User: What is the target?

Expert: It is a MOSC domain-containing protein from Rhodobacterales, possibly just one domain of it.

User: Here are the sequences.

Target: MTASLARIFRHPVKSIGFEEIRNASLSEGRVLPFDRIWAISTMEARFDSPLSDWAPKRDFVRGAAAPGLMAVAAHTHDDGSIEFTHPELWHLRVDLDDPADQAKLIAWLKPLWPANRPAPRAVEKPGLALTDSREAFVSILSLDSLDDLSARSGKMLSPPRFRGNLWLRGMAPWAERDLVGRRLRIGTTAEIEIVEPITRCRATCASPETGTEDFNTLGALKEITGDTTFGLFGLVRRAGEIARDDAVEVLP

Starting minibinder, 66 residues: MSLKDRVLDLLANLEDPELYIELAADYARYKAAFDALERGEPPAGSPTEEEMRALVERHLKKVHDQ

Co-folded model of the target and the binder:
């Protein structure tokens, strides 16, 4: 199988903001650098801030609860500040390690937040990635499968809808599902073991361009594949630099 | 320039965090009214257009008086 690494995304804040990048340094047993290192707790979170360990997704602001969040884009500047944009809001540039700027982000989110849900409470940075599970997964997805899903739906679906990391090109649609249990080399040295498919949630029904629910993504996946999975979780088994256009090879 | 545009411009450039949070909260609370005025429509009920203009002017005064 011959494929390439076509696009790379990271998500510095859980559920809030997608950021396309050109390259990354993978480390054994770790998530993509800068991925989900912050999250925003809600007033009903079952811990007292500041968070010092991993917590389950129900304690945080989530796209499934607020589809408008799915259209937030992020850009990290050289000084470490993050610029957030949304089609319905003003541009916001913040240093998320600064408490005053944390409060600005919380205030920025409120127009997108449903009034009938627990309000955003605090920006959390526990020192480890706030992934949906305790496993330090990197996600791998197929643009060829996304193209097929788009064609069947009659809509142009874009990668940020799935909030994944590594997007491959050059496979038959849905062929990536056969990679579970296999090991991939990306570029010259980095290797990722494919562990399991990713079960998708309602957040993927929201458009990353508008922040509105515009497509029954879960229903479409069920019809095509028999389940609601899209993309794969992987574990980094060998460190290395990766970049867009790197070759992707299935190892023996 | 609509009242909505004036508020969004102010929010993008407002450095004082307490004034920013106050204005952002009012924008979120009254977003439907700002949107209606942008469309050239009167807001449904309260706040009225006059009340919305007064709200925005109070924020501008607070920023200016710093």
């Amino acid at each position: 199988m011959t494929a390439s690494l076509a696009r790379i995304f990271r998500h510095p804040v859980k559920s809030i903001g997608f950021e396309e990048i050109r390259n990354a340094s993978l480390s054994e047993g770790r998530v993509l650098p800068f991925d989900r290192i912050w999250a925003i707790s809600t007033m009903e979170a079952r811990f007292d801030s500041p968070l010092s360990d991993w917590a389950p997704k129900r304690d945080f602001v989530r796209g499934a609860a607020a589809p408008g969040l799915m259209a937030v884009a992020a850009h990290t500047h050289d000084d470490g500040s993050i610029e957030f944009t949304h089609p319905e809001l003003w541009h916001l540039r913040v240093d998320l390690d600064d408490p005053a700027d944390q409060a600005k982000l919380i205030a920025w989110l409120k127009p997108l937040w449903p009034a009938n849900r627990p309000a955003p409470r605090a920006v959390e940075k526990p020192g480890l990635a706030l992934t949906d599970s305790r496993e330090a997964f990197v996600s791998i997805l197929s643009l060829d499968s996304l193209d097929d899903l788009s064609a069947r739906s009659g809509k142009m679906l874009s990668p940020p809808r799935f909030r994944g990391n590594l997007w491959l090109r050059g496979m038959a649609p849905w062929a990536e599902r056969d990679l579970v249990g296999r090991r991939l080399r990306i570029g010259t040295t980095a290797e990722i073991e494919i562990v399991e498919p990713i079960t998708r949630c309602r957040a993927t029904c929201a458009s990353p361009e508008t922040g509105t629910e515009d497509f029954n993504t879960l229903g479409a996946l069920k019809e095509i594949t028999g389940d609601t999975t899209f993309g794969l979780f992987g574990l980094v088994r060998r460190a290395g630099e990766i970049a867009r256009d790197d070759a992707v090879e299935v190892l023996p | 320039m609509s009242l909505k545009d004036r508020v969004l411009d102010l929010l993008a450039n407002l450095e004082d965090p307490e004034l920013y949070i106050e204005l952002a909260a009012d924008y979120a609370r009254y977003k439907a009214a700002f949107d209606a005025l942008e469309r050239g429509e009167p807001p449904a009920g309260s706040p009225t257009e006059e009340e919305m203009r007064a709200l925005v002017e109070r924020h501008l005064k607070k920023v200016h008086d710093q």

Where is the site?

Expert: It spans the target's loop from Glu88 to His91, strand residue Leu92, and helical residues Ala100, Ala103, Lys104, Ala107, Trp108, Lys110 and Pro111. All structures and outcomes here are computed, not measured. Each round swaps binder residues in the running best and is judged against it.

User: The starting binder has no reliable pose, so its contacts are unknown. How does Leu8Phe, in helix 1, affect the predicted bound state?

Expert: It is destabilised in the prediction. The pose stays uncertain, so contacts offer no explanation.

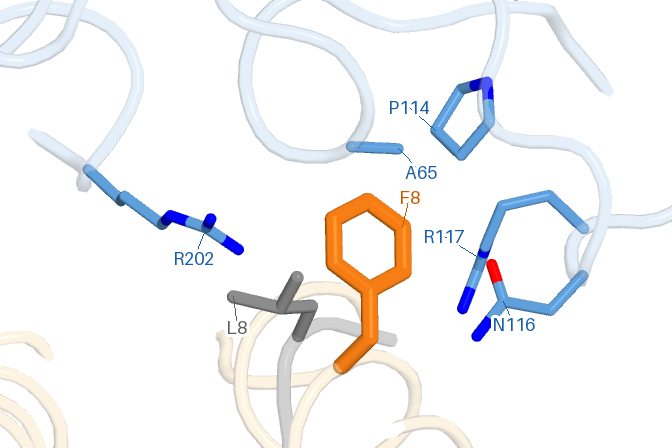
Leu8Phe, with the old binder overlaid on the new pose near target Pro114, Asn116 and Arg117; old side chains are gray, new ones orange and target residues blue. Throughout, dashed lines are the polar contacts of just the one model drawn; some don't hold up in repeat predictions, and the text doesn't count them.

User: Does Tyr27Val, in helix 2 and also without known contacts, weaken or strengthen the predicted association?

Expert: It weakens it, in the model. No dependable pose emerges to show why.

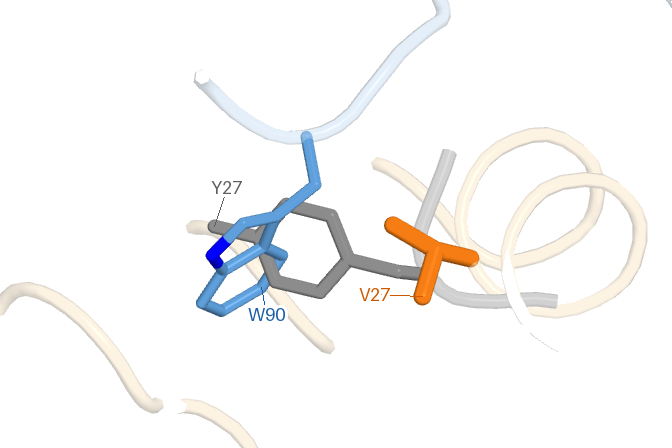
Tyr27Val near target Trp90, with the old binder overlaid on the new pose.

User: With Ala24Lys, in the same unplaced helix, is the binder predicted to become less sticky?

Expert: Yes, it is expected to be less sticky. The pose and the cause remain unresolved.

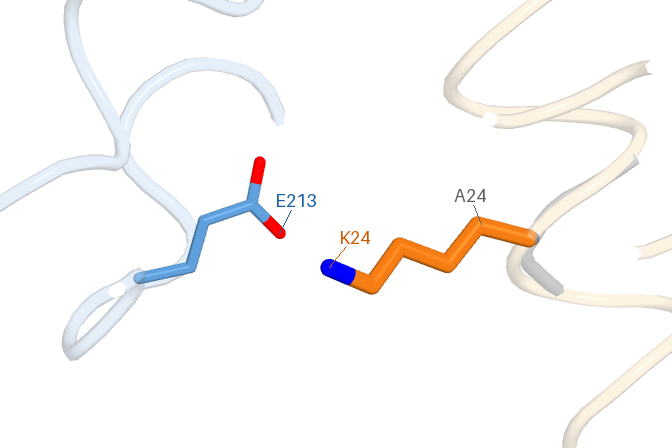
Ala24Lys near target Glu213, with the old binder overlaid on the new pose.

User: Leu19, in helix 2, has no known contacts either. Is Leu19Gln a predicted gain, loss or neutral?

Expert: A predicted gain, and it becomes the running best. The binder now settles on the site, although Gln19 makes no consistent target contact. A polar residue may suit an exposed position, but the contacts don't explain it.

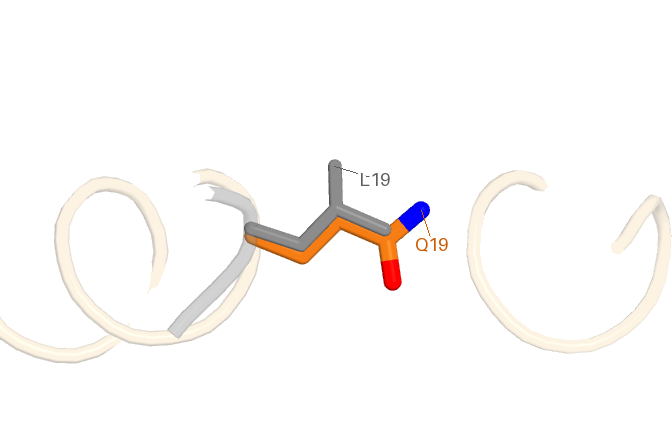
Leu19Gln, with no target residue close enough to draw.

User: Leu8 now rests on the target's Trp90, and Pro17, in helix 2, on its Ala100 and Lys104. What does Leu8Phe/Pro17Asp do to the modelled bound state?

Expert: The modelled complex is stabilised, and both swaps carry forward. Phe8 covers target Glu88, Leu89 and Trp90. Asp17 leaves Ala100 but lies against Lys104 and forms a salt bridge with it, while binder Ile21 reaches target Ala103.

The binder loses Glu15's backbone hydrogen bond to Lys104 and Lys31's salt bridge to target Glu88, but its Asp35 no longer sits near Glu88's like charge. Broader packing may help, though neither swap can take the credit alone.

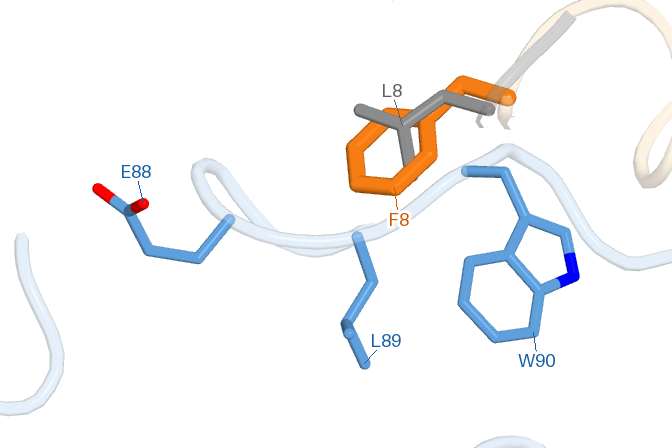
Leu8Phe beside target Glu88, Leu89 and Trp90.

User: Ala12, in helix 1, grazes target Trp90 and His91. Does Ala12Tyr weaken or strengthen predicted binding?

Expert: It weakens predicted binding. Tyr12 does pack against His91, so an added contact need not help. The contacts leave the cost unexplained.

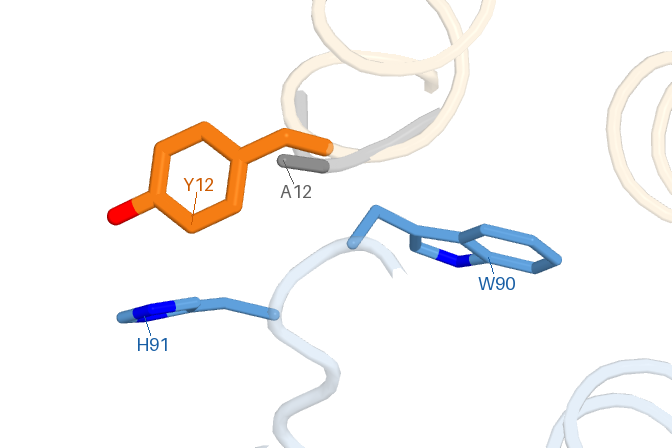
Ala12Tyr beside target Trp90 and His91.

User: Leu14, in the binder's loop, only brushes target Lys104. Is Leu14Trp expected to be less sticky?

Expert: Yes, far less in the prediction, and the pose becomes unreliable. The bulky ring may disturb the loop between the helices.

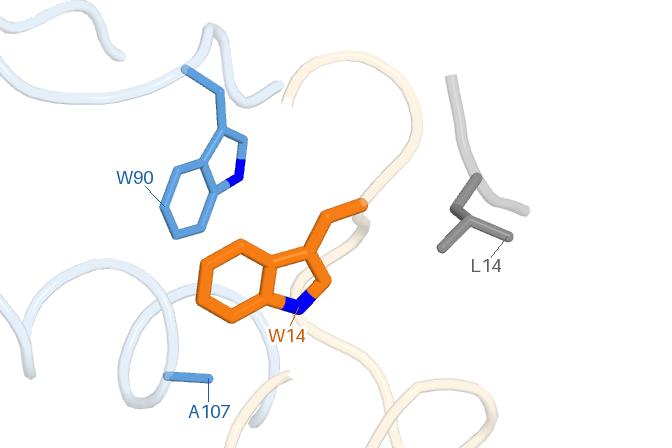
Leu14Trp overlaid on the earlier pose, near target Trp90 and Ala107.

User: Its loop neighbour Glu15 also just skims Lys104. How would you label Leu14Arg/Glu15Arg: predicted gain, loss or neutral?

Expert: A large predicted loss, with no settled pose. The arginines might repel Lys104 or reshape the loop, and their effects cannot be separated.

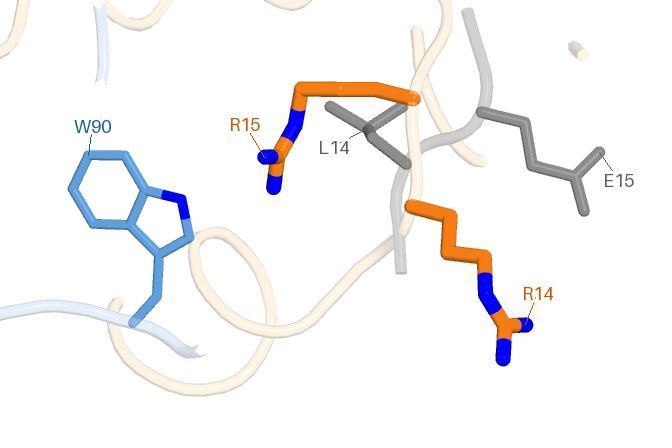
Leu14Arg/Glu15Arg overlaid on the earlier pose, near target Trp90.

User: Phe8 lies across target Glu88, Leu89 and Trp90. What is the computed impact of Phe8Lys on the bound state?

Expert: It is computed to be greatly destabilised. Lys8 keeps only Leu89, and binder Ile21 loses target Ala103. A flexible, charged chain probably cannot replace a flat ring against Trp90.

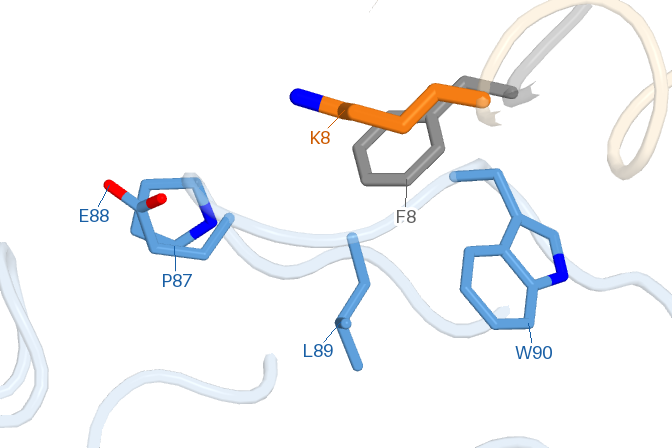
Phe8Lys beside target Pro87, Glu88, Leu89 and Trp90.

User: Starting from those same Phe8 contacts, does Phe8Tyr weaken or strengthen the modelled association?

Expert: It sharply weakens the modelled association, leaving no trustworthy pose. Tyrosine adds just a hydroxyl, which may lack room or a hydrogen-bond partner here.

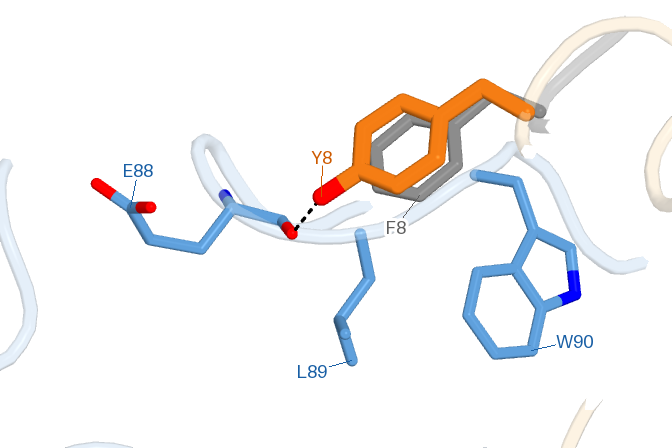
Phe8Tyr beside target Glu88, Leu89 and Trp90.

User: Ala24 sits against target Trp90 and Ala107. Does Ala24Tyr make the binder less sticky in the model?

Expert: Yes, much less sticky in the model, and its placement becomes uncertain. The space probably fits a methyl group but not a ring.

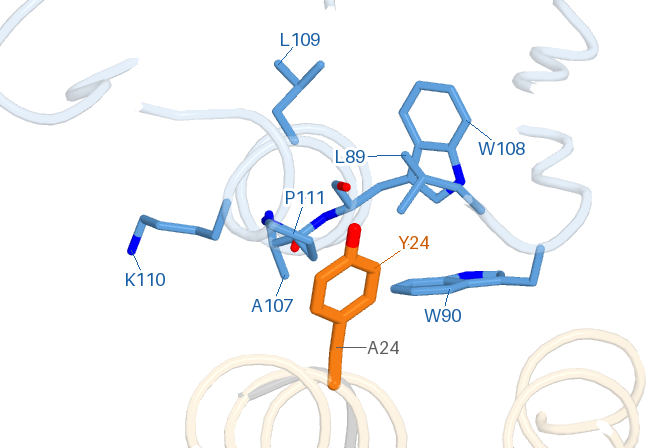
Ala24Tyr overlaid on the earlier pose, among target residues including Trp90, Ala107 and Trp108.

User: At that same alanine, is Ala24Pro a predicted gain, loss or neutral?

Expert: A large predicted loss, again without a firm pose. Proline is compact but lacks the backbone amide hydrogen a helix uses, so it may distort helix 2.

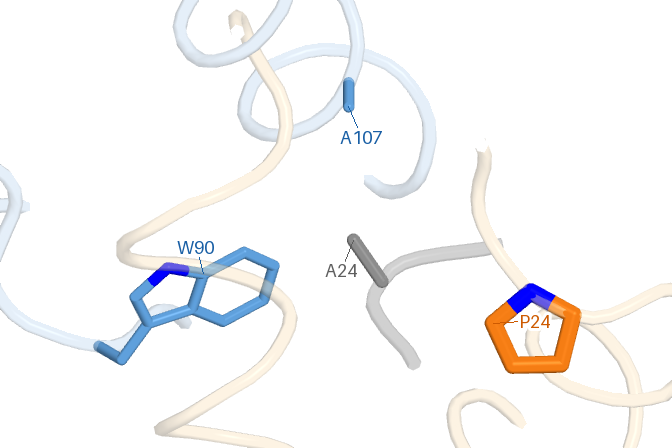
Ala24Pro overlaid on the earlier pose, near target Trp90 and Ala107.

User: Leu11, in helix 1, leans on target Trp90. How does Leu11Glu affect the predicted complex?

Expert: The predicted complex is strongly destabilised, and no clear pose remains. Burying a negative charge against tryptophan's largely nonpolar ring is probably costly.

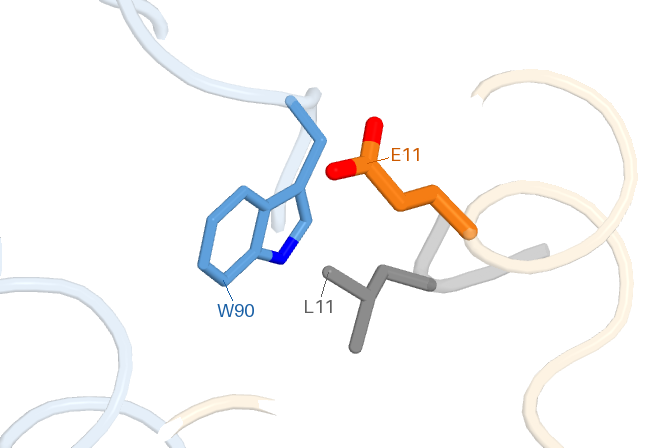
Leu11Glu overlaid on the earlier pose, near target Trp90.

User: Back to Phe8, on target Glu88, Leu89 and Trp90. Does Phe8Trp weaken or strengthen the computed association?

Expert: It greatly weakens the computed association. Trp8 touches the same residues, so the contacts don't explain it. Alongside lysine and tyrosine, it suggests a preference for phenylalanine's size and wholly nonpolar ring.

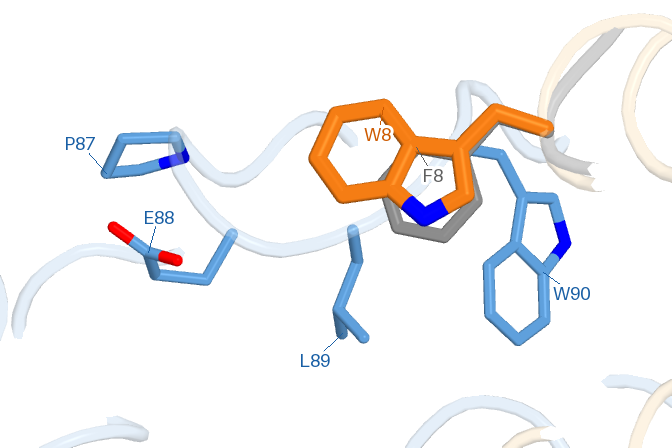
Phe8Trp beside target Pro87, Glu88, Leu89 and Trp90.

User: Tyr20, in helix 2, packs against target Trp90, Leu92 and Lys104, and hydrogen-bonds to Trp90 and the Lys104 backbone. With Phe8Leu/Tyr20Asp, which also replaces the ring on the target's loop, is the binder predicted to be less sticky?

Expert: Yes, far less sticky by prediction, with no reliable pose. Aspartate is probably too short and polar to bridge the target's loop and helix. Leu8 allowed a pose earlier, which points toward Tyr20Asp without isolating it.

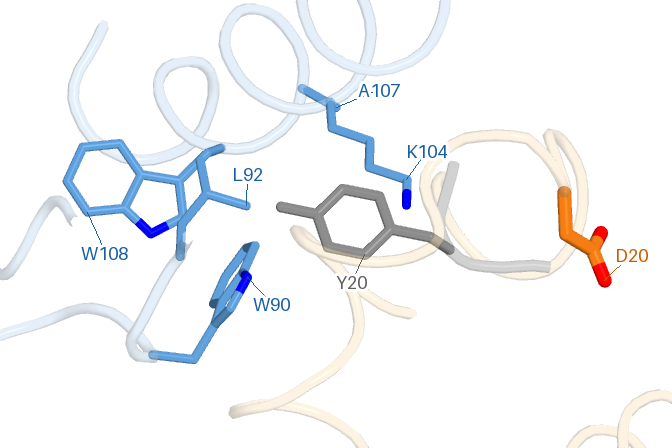
Tyr20Asp overlaid on the earlier pose, near target Trp90, Leu92, Lys104, Ala107 and Trp108.

User: Ala28, in helix 2, meets target Lys110 and Pro111, and Phe8 still covers Glu88 to Trp90. Is Phe8Tyr/Ala28Leu a predicted gain, loss or neutral?

Expert: A large predicted loss, with the pose unresolved. Phe8Tyr does that alone, so Ala28Leu offers no rescue, but its own effect is unknown.

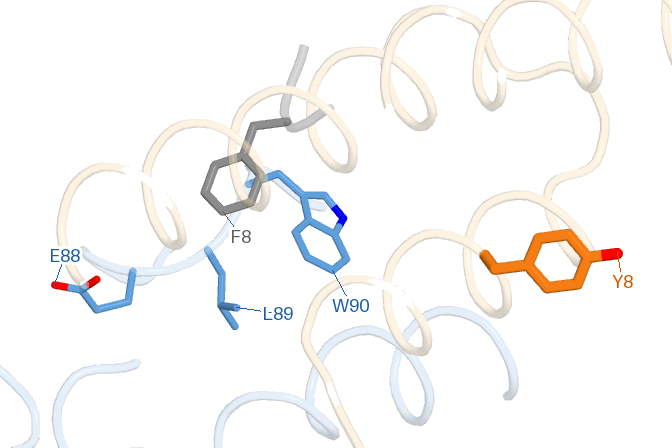
Phe8Tyr overlaid on the earlier pose, near target Glu88, Leu89 and Trp90.

User: Glu15 makes only glancing contact with target Lys104. What does Glu15Ile do to the modelled bound state?

Expert: It is severely destabilised in the model, and the pose is no longer dependable. So light a contact hardly explains that. Branched isoleucine may strain the loop, or the negative charge may matter.

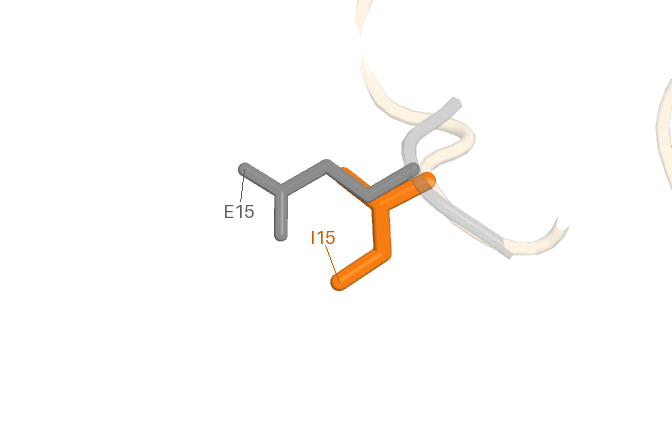
Glu15Ile overlaid on the earlier pose, with no target residue close enough to draw.

User: Asp17 packs against target Lys104 and forms a salt bridge with it. Does Asp17Val weaken or strengthen the predicted association?

Expert: It greatly strengthens the predicted association and becomes the running best. Val17 packs against target Ala100 and Lys104, as proline did. Binder Leu14 and Glu15 gain backbone hydrogen bonds to Lys104, while Ile21 loses target Ala103. Nonpolar packing, with Lys104 free to engage the loop, seems worth more than the salt bridge.

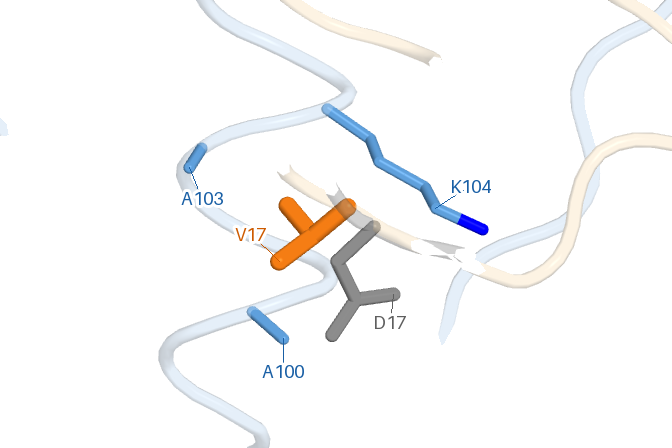
Asp17Val beside target Ala100, Ala103 and Lys104.

User: Which design is best overall?

Expert: The one carrying Leu8Phe/Pro17Val/Leu19Gln. It is predicted to bind far better than the start, with a confidently modelled interface.

Its sequence: MSLKDRVFDLLANLEDVEQYIELAADYARYKAAFDALERGEPPAGSPTEEEMRALVERHLKKVHDQ

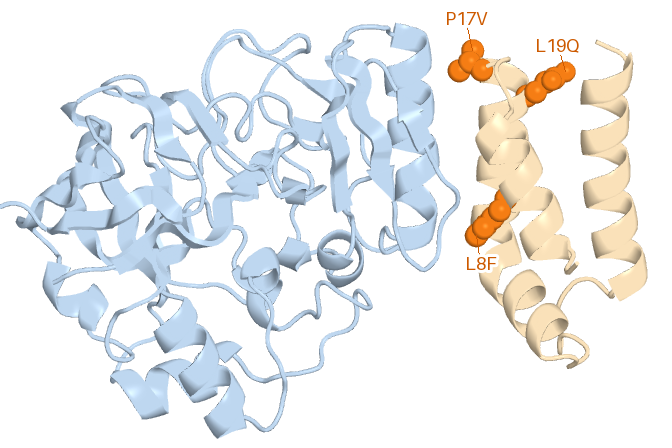
The whole final complex, with the target pale blue, the binder pale orange and side chains that differ from the start as orange spheres.

User: What does this target want from a binder?

Expert: The predictions favor enclosing the target's Trp90 with binder Phe8, Leu11, Tyr20, Ala24 and Tyr27. Position 8 prefers phenylalanine, position 11 appears to need a nonpolar side chain, and position 24 a small, helix-friendly one. Tyr20 links Trp90 and Lys104 through hydrogen bonds and also packs on target Leu92 and Ala107. Tyr27 and Ala28 rest on target Pro111, though neither was tested alone in this pose.

Around target Lys104, the predictions favor a compact, nonpolar Val17 and a loop retaining Leu14 and Glu15, whose backbone accepts hydrogen bonds. Away from the interface, they prefer glutamine to leucine at 19.

They disfavor lysine, tyrosine or tryptophan at 8, negative charge at 11, large rings at 12, 14 or 24, proline at 24, isoleucine at 15, paired arginines in the loop and, less certainly, aspartate at 20.